# Fitting a nanobody to an Arm DNA-binding domain

A tyrosine stands on a helix of the target, an Arm DNA-binding domain-containing protein from Mucilaginibacter. Around it lie a methionine, several polar and charged side chains, and a neighbouring strand. This is the site facing our nanobody.

Target: MIEKSFGYFFFLKQTKNKCDDVRFIYLKITVNGKSNEISTKRKCEPSKWDARSGRVNGSNVATKELNRFLNVFAMQVYQAKRWLMENKKEVSAQALKEVMTGNYGKPRIIS

Starting nanobody: EVQLVESGGGLVQAGGSLRLSCAASGSFSSIIFMGWYRQAPGKQRVVVASISSGGDTLYSNSVKGRFTISRDNAKNTVYLQMNSLKPEDTAVYYCWLWDSNNNDYWGQGTQVTVSS

Modelled complex:
């Protein structure tokens, strides 16, 4: 089956330690049924998180800044996808993660 | 059908300024991002700047501090103010948008030429 699918969403990752009630925000990228995850390294209280939009509810300054950061993070997914396409590379969740984290085309120097 | 119409390109001396405009029209879902890519002769098309519907911006390092992207949501229009232009900014500049259905659309491009 040939299917071109691409999606991403932000979600709160469950923590193992309950020192506080905040969770890290992660981006899940899925391409043709295969997924990978990237930590945004930002946190959110679950009670403020809107899972449908993948954004934080509210209008205060801190909320607007966090949602702005998430918007920029999403722009980087699109830019990574476009970069792979323009360079005639296969778009995969792993490749997108590598481009976004600055690790694409590194490290496996074959001698 | 979706149309993106660029304007404002041209020939300018190094150190000069240009302002690009791009208006989106037609039948598309809610715009998530708009922005500009450019393609220099013999090179691949690369990102210049992007802006979200909420006004969040992202610039390539080569233009940060010199270019400013802005948008008018009511007109579905994006602008690129290009200051302190250098010969290496010479390229065809493409407007693009990305909608809420994960579709992207591209303009035909406008030539920017920066002479030394």
């Amino acid at each position: 089956m040939i299917e071109k699918s691409f999606g991403y969403f932000f979600f709160l990752k469950q923590t193992k330690n309950k020192c506080d009630d905040v969770r890290f925000i992660y981006l899940k990228i899925t391409v043709n049924g295969k997924s990978n995850e990237i930590s945004t390294k930002r946190k959110c209280e679950p009670s403020k998180w809107d899972a449908r939009s993948g954004r934080v509810n509210g209008s205060n300054v801190a909320t607007k800044e966090l949602n702005r950061f998430l918007n920029v993070f999403a722009m980087q997914v699109y830019q990574a996808k476009r970069w792979l396409m323009e360079n005639k590379k296969e778009v995969s969740a792993q490749a997108l993660k590598e481009v976004m984290t600055g690790n694409y085309g590194k490290p496996r120097i074959i001698s | 059908e979706v149309q993106l119409v660029e304007s404002g390109g041209g020939l300018v001396q190094a150190g000069g300024s240009l302002r690009l405009s791009c208006a989106a029209s037609g039948s598309f879902s809610s715009i998530i991002f708009m922005g500009w890519y450019r393609q220099a002769p013999g090179k691949q098309r690369v990102v210049v700047a992007s802006i979200s519907s909420g006004g969040d911006t992202l610039y390539s390092n080569s233009v940060k501090g010199r270019f400013t992207i802005s948008r008018d949501n009511a007109k579905n229009t994006v602008y690129l103010q290009m200051n302190s232009l250098k010969p290496e900014d010479t390229a065809v500049y493409y407007c693009w948008l990305w909608d809420s259905n994960n579709n992207d659309y591209w303009g035909q491009g406008t030539q920017v030429t920066v002479s030394s």

All structures and outcomes here are computed predictions about the interface, not measurements. Residues are numbered sequentially along each chain, not by an antibody scheme. Every edit is in the nanobody, and each mutant is compared with the baseline, the best design so far.

## Mutant 1

What does L58A/W98E do? L58 in CDR2 rests against target M75, and W98 in CDR3 against target F6, Y8 and Y78.

Result: The mutant is predicted to bind more weakly and cannot be placed reliably. Both edits remove hydrophobic surface, but their effects cannot be separated.

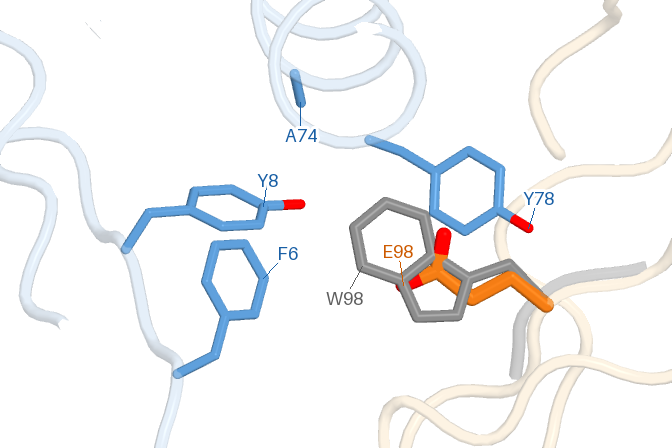
W98E on the earlier pose near target F6, Y8, A74 and Y78, with the old side chain gray, the new one orange and target residues blue. In every panel, a dashed line is a polar contact in that particular model; some don't hold up in repeat predictions, and the text doesn't count them.

## Mutant 2

How does T57K fare? T57 in CDR2 only grazes target V72.

Result: Predicted binding is weaker, and the pose is uncertain. So faint an original contact does not explain the loss.

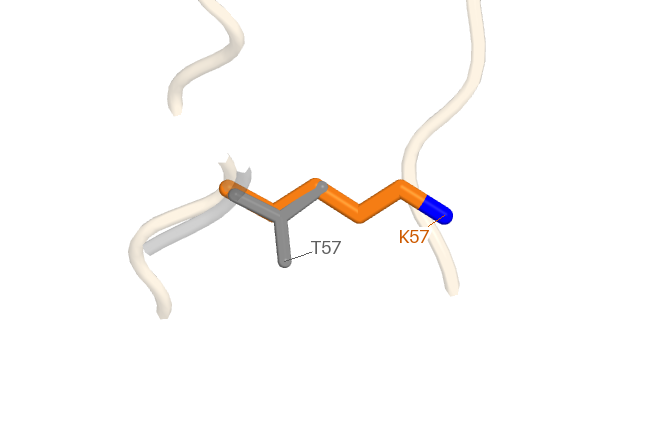
T57K, with no target residue close enough to draw.

## Mutant 3

What follows from D56S/L58N? D56 in CDR2 forms a salt bridge with target R68 and a hydrogen bond with target N71, while L58 touches target M75.

Result: This pair is expected to bind more weakly, with no dependable pose. Losing the negative charge or the nonpolar contact could be responsible.

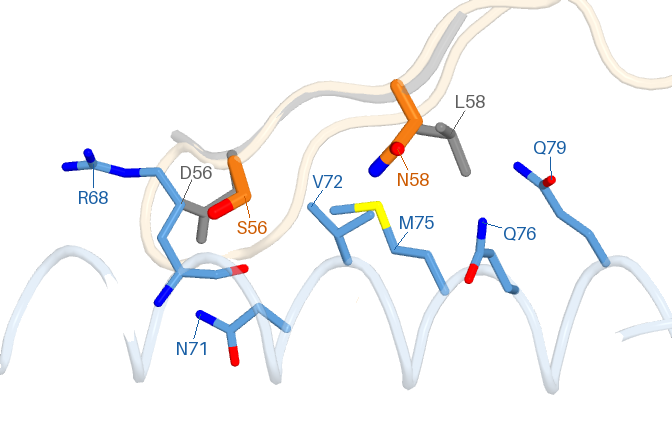
D56S/L58N on the earlier pose, near target R68, N71, V72 and M75.

## Mutant 4

What about D56T alone, at the position that pairs with target R68 and N71?

Result: It is predicted to bind more weakly, and its placement is unclear. Threonine can form hydrogen bonds but not a salt bridge, which suggests that the charge matters.

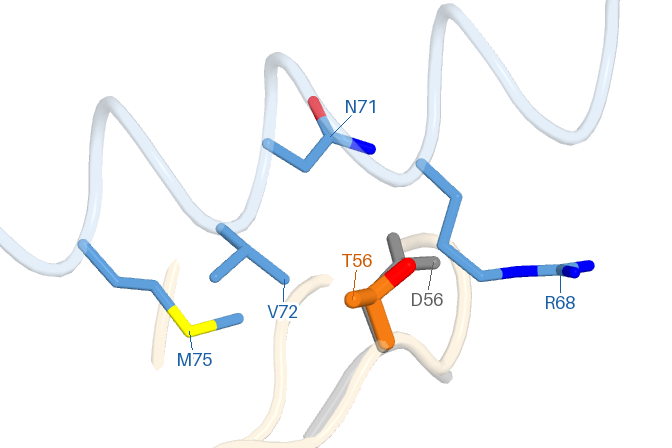
D56T on the earlier pose, near target R68, N71, V72 and M75.

## Mutant 5

How does S50G/T57R compare? In CDR2, S50 hydrogen-bonds to target Q79 and T57 brushes target V72.

Result: Modelled binding is weaker, without a trustworthy pose. Glycine removes a hydroxyl, and arginine, like lysine earlier, adds positive charge on a loop facing target R68. Either might contribute.

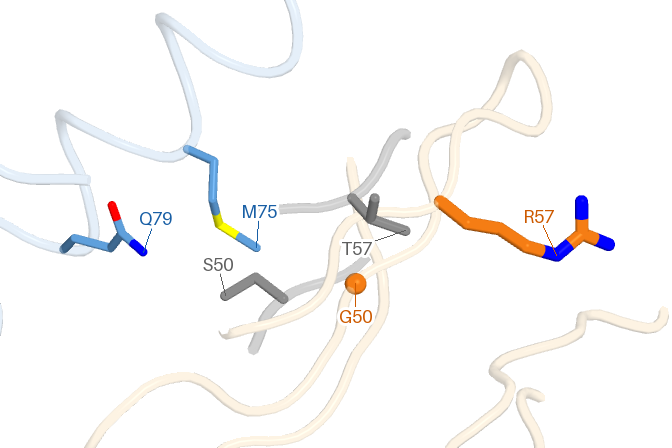
S50G/T57R, with target M75 and Q79.

## Mutant 6

What happens with F33L/D104E? F33 in CDR1 lies against target A74 and M75. D104 in CDR3 hydrogen-bonds to target Y78 and forms a salt bridge with target R82.

Result: The mutant is predicted to bind much more tightly and becomes the baseline. L33 touches target M75 and Y78, while E104 keeps the R82 bridge but gives up Y78. Nanobody S52 gains contact with M75 and L58 with Q79, though W98 leaves F6. A smaller hydrophobic group and a longer acid may seat the helix better, but neither edit is tested alone.

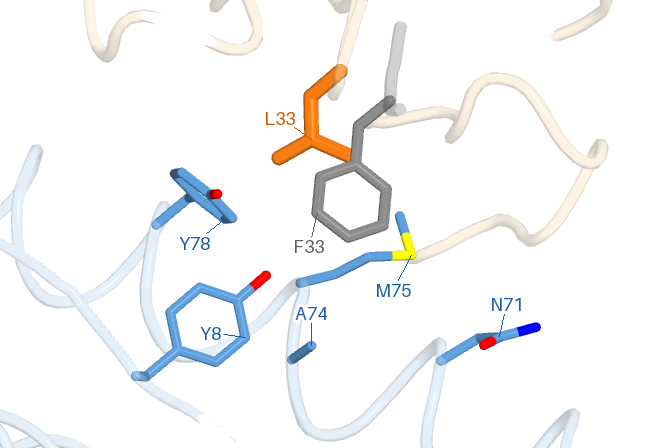
F33L, with target A74, M75 and Y78 among its neighbours.

## Mutant 7

What does S52N change? S52 in CDR2 now sits against target M75.

Result: Predicted binding is about the same, so the baseline stays. Asparagine keeps the M75 contact, and its amide apparently adds little.

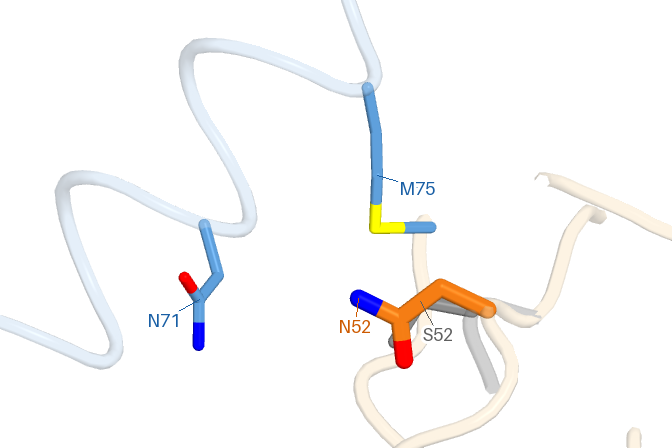
S52N, with target N71 and M75.

## Mutant 8

How does W98E fare by itself? In this baseline, W98 leans on target Y78 and K81.

Result: It is predicted to bind more tightly and is carried forward with F33L/D104E. The pose shifts, and E98 hydrogen-bonds to target Y8 and Y78 while still touching Y78. A carboxylate suits tyrosine hydroxyls, which probably explains the gain. Nanobody S50 trades its Q79 hydrogen bond for contact with M75, and nanobody R45 loses its salt bridge to E86. Mutant 1 carried this edit too, but with L58A and on a different baseline.

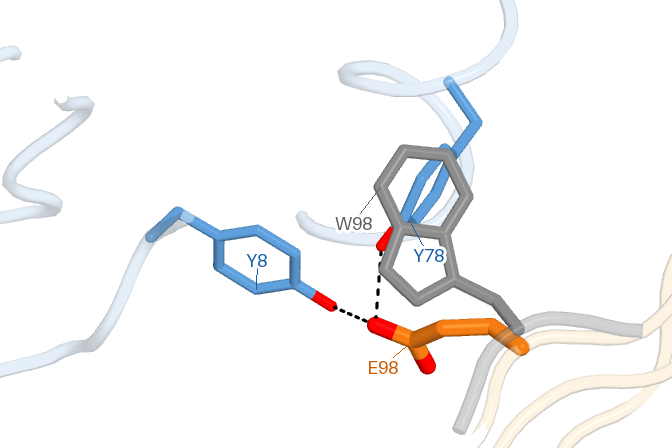
W98E, with the old binder laid onto the new pose, beside target Y8 and Y78.

## Mutant 9

Where does S50Y/S52Q lead? S50 touches target M75, and S52 now hydrogen-bonds to target N71.

Result: Much weaker binding is predicted, with no reliable pose. Both replacements are larger and may crowd the helix.

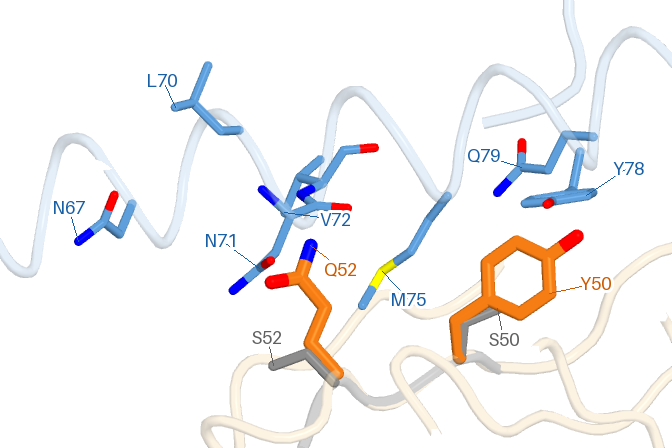
S50Y/S52Q on the earlier pose, near target N71, M75, Y78 and Q79.

## Mutant 10

What comes of I51H/T57Y? I51 in CDR2 just reaches target M75, and the backbone of T57 hydrogen-bonds to target R68.

Result: The pair is predicted to bind far more weakly. The pose moves, H51 makes no lasting contact, and Y57 only skims R68. Nanobody L33 slips from target A74 and Y78 to N71, and nanobody Y37 from R82 to M75. The new rings may reshape CDR2, though either could be the cause.

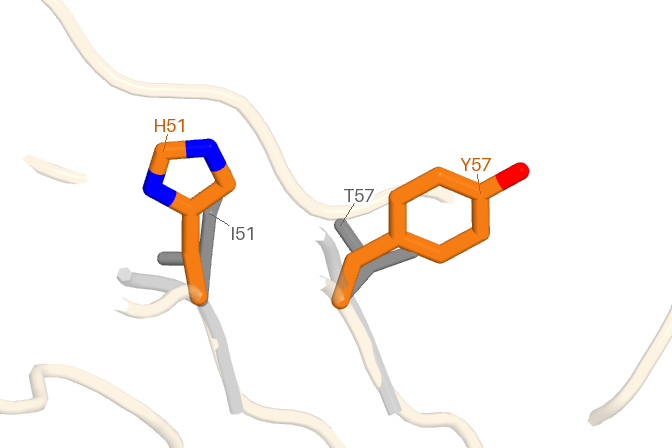
I51H/T57Y, with the old binder laid onto the new pose and no target residue close enough to draw.

## Mutant 11

What is the effect of D56F? D56 still holds target R68 by a salt bridge and N71 by a hydrogen bond.

Result: Computed binding is much weaker, and the pose is unresolved. A phenyl ring can make neither interaction, a likely reason for the loss.

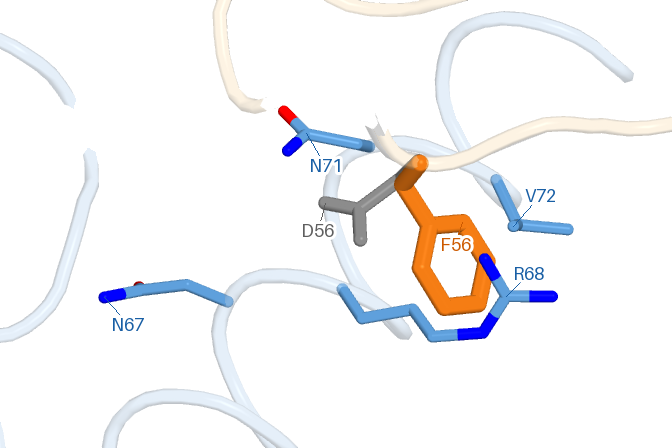
D56F on the earlier pose, near target N67, R68, N71 and V72.

## Mutant 12

How does D56T behave on this baseline, where D56 has the same partners, target R68 and N71?

Result: The mutant is predicted to bind much more weakly, again without a clear pose. A small polar residue seems no substitute for aspartate on either baseline.

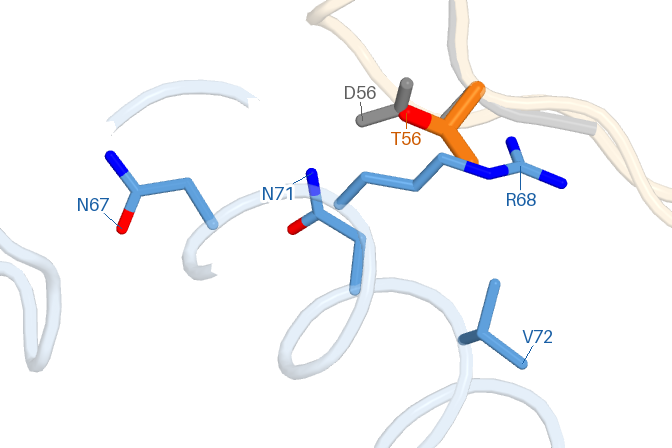
D56T on the earlier pose, beside target N67, R68, N71 and V72.

## Mutant 13

What does S52T do to the position that hydrogen-bonds to target N71?

Result: Predicted binding becomes far weaker, and placement is uncertain. Threonine retains a hydroxyl, so its branching methyl may be the obstacle. Asparagine, tolerated on an earlier baseline, does not branch so near the backbone.

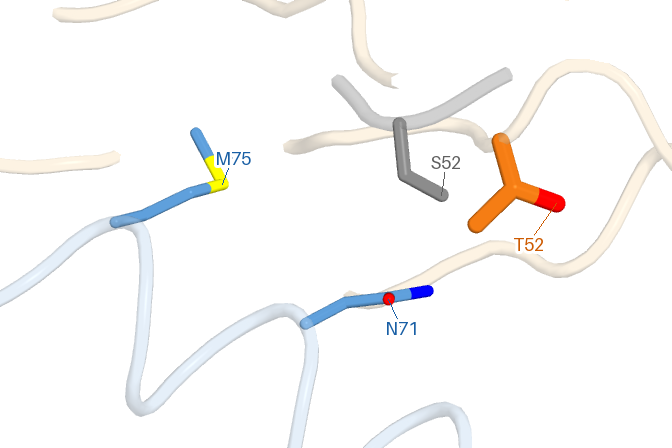
S52T, with target N71 and M75.

## Mutant 14

How does D56E/Y59K fare? D56 engages target R68 and N71, whereas Y59 in CDR2 has no consistent target contact.

Result: It is expected to bind much more weakly and has no dependable pose. Glutamate preserves the charge, so side-chain length may matter too, but Y59K could equally be responsible.

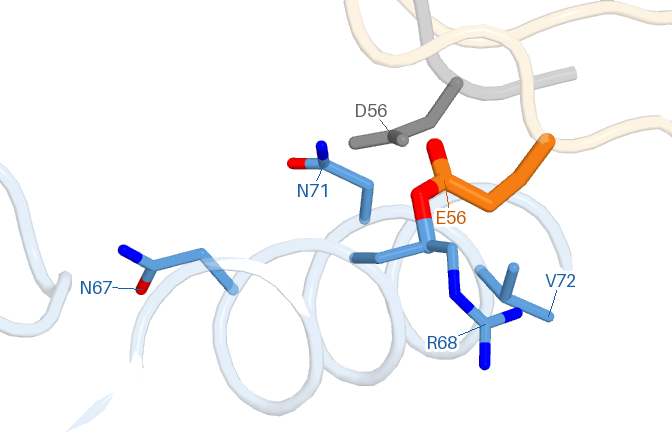
D56E, with target N67, R68, N71 and V72.

## Mutant 15

What happens with L58V/E98F? L58 covers target V72 and M75, and E98 hydrogen-bonds to target Y8 and Y78.

Result: The prediction is much weaker binding, with the pose in doubt. Valine shortens a hydrophobic contact and phenylalanine removes the carboxylate, so both may cost something.

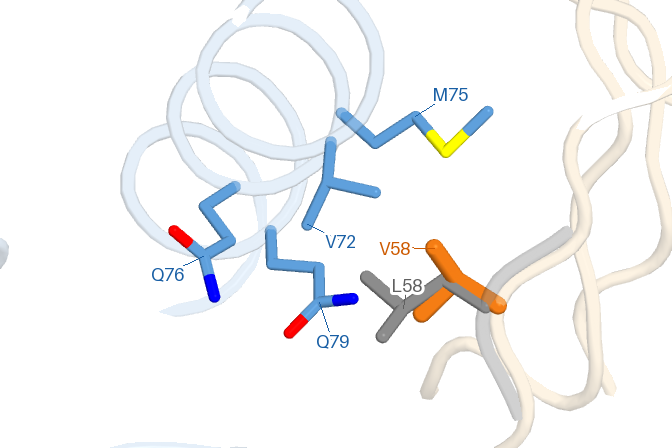
L58V on the earlier pose, near target V72, M75, Q76 and Q79.

## Mutant 16

And E98F alone, replacing the partner of target Y8 and Y78?

Result: This mutant is predicted to bind more weakly. F98 touches Y78 but makes neither hydrogen bond, and nanobody R45 and S50 return to their former bonds with E86 and Q79. As with tryptophan, ring contact seems worth less here than glutamate's polar bonds. The larger loss in mutant 15 suggests that L58V also hurts.

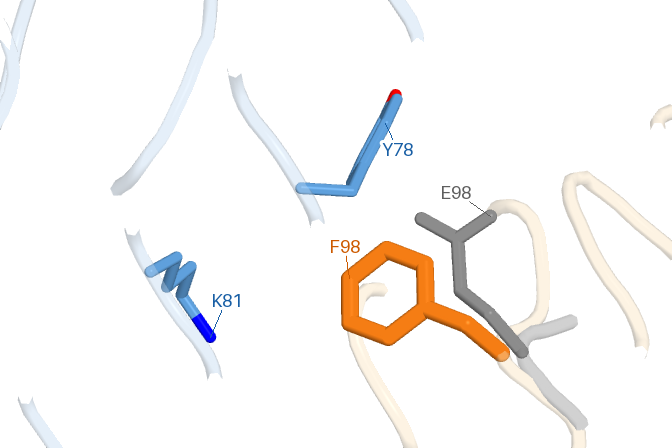
E98F, with the old binder laid onto the new pose, beside target Y78 and K81.

## Mutant 17

What does Y59F/N102E bring? Y59 has no stable target partner. N102 in CDR3 lies along target G7 and Y8, hydrogen-bonding to the Y8 backbone.

Result: Modelled binding is far weaker, and no pose is convincing. A charge may sit poorly against the strand, although Y59F cannot be ruled out.

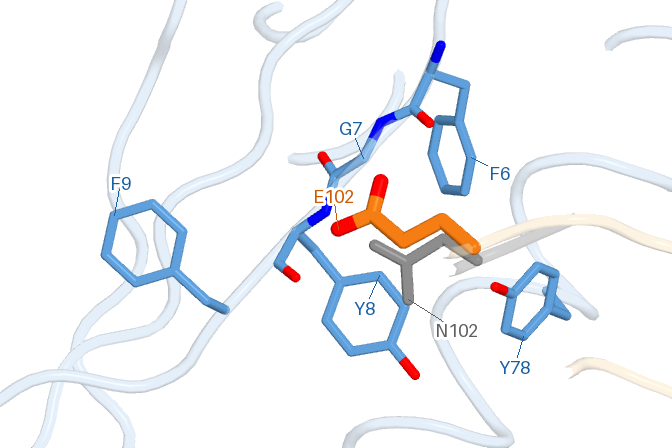
N102E on the earlier pose, near target F6, G7, Y8 and Y78.

## Mutant 18

How does N102W compare, at this same contact with target G7 and Y8?

Result: It is predicted to bind much more weakly. W102 keeps those contacts and the backbone bond, and also reaches target F6 and Y78. However, nanobody L33 loses A74 and nanobody R45 loses E86. The bulky ring may gain local contact at the expense of the wider fit.

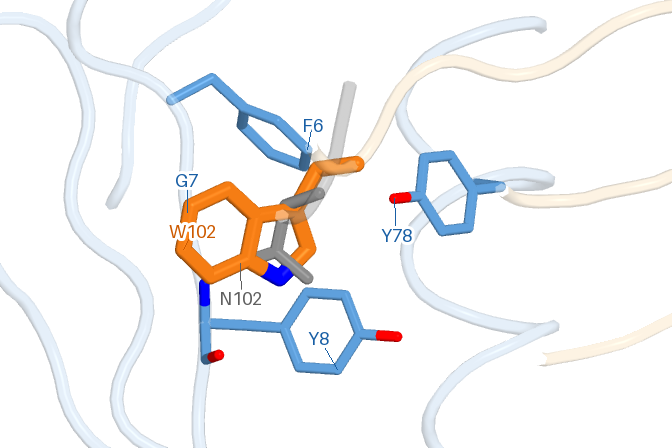
N102W, with target F6, G7, Y8 and Y78.

## The final design

The best design is mutant 8, F33L/W98E/D104E. It is predicted to bind much more tightly than the starting nanobody, with a confidently modelled interface.

Final nanobody: EVQLVESGGGLVQAGGSLRLSCAASGSFSSIILMGWYRQAPGKQRVVVASISSGGDTLYSNSVKGRFTISRDNAKNTVYLQMNSLKPEDTAVYYCWLEDSNNNEYWGQGTQVTVSS

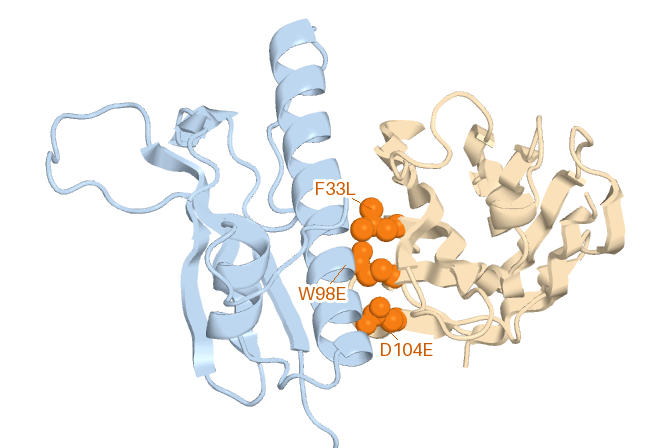
The final complex, with the target pale blue, the binder pale orange and the changed side chains as orange spheres.

## What does this target want from a binder?

The predictions favor nonpolar contact along the helix, flanked by well-placed acids. Nanobody L33, L58 and W96 together cover target V72, A74, M75 and Y78. Glutamate at 98 hydrogen-bonds to target Y8 and Y78, and does better than either aromatic tried. Aspartate at 56 pairs with target R68 and N71, while E104 finishes beside Y78, in a salt bridge with K81.

They also favor compact polar residues: serines at 50 and 52, threonine at 57, and asparagine at 102 against the strand. Framework Y37, Q44, R45, V47 and W106 meet target Q79, R82, E86 and N87, though none is tested by an edit.

The predictions argue against removing the charge at 56, adding positive charge at 57, branching at 52 and placing a large ring at 102. Shortening L58 or crowding CDR2 also looks unfavorable, although that evidence comes largely from paired edits.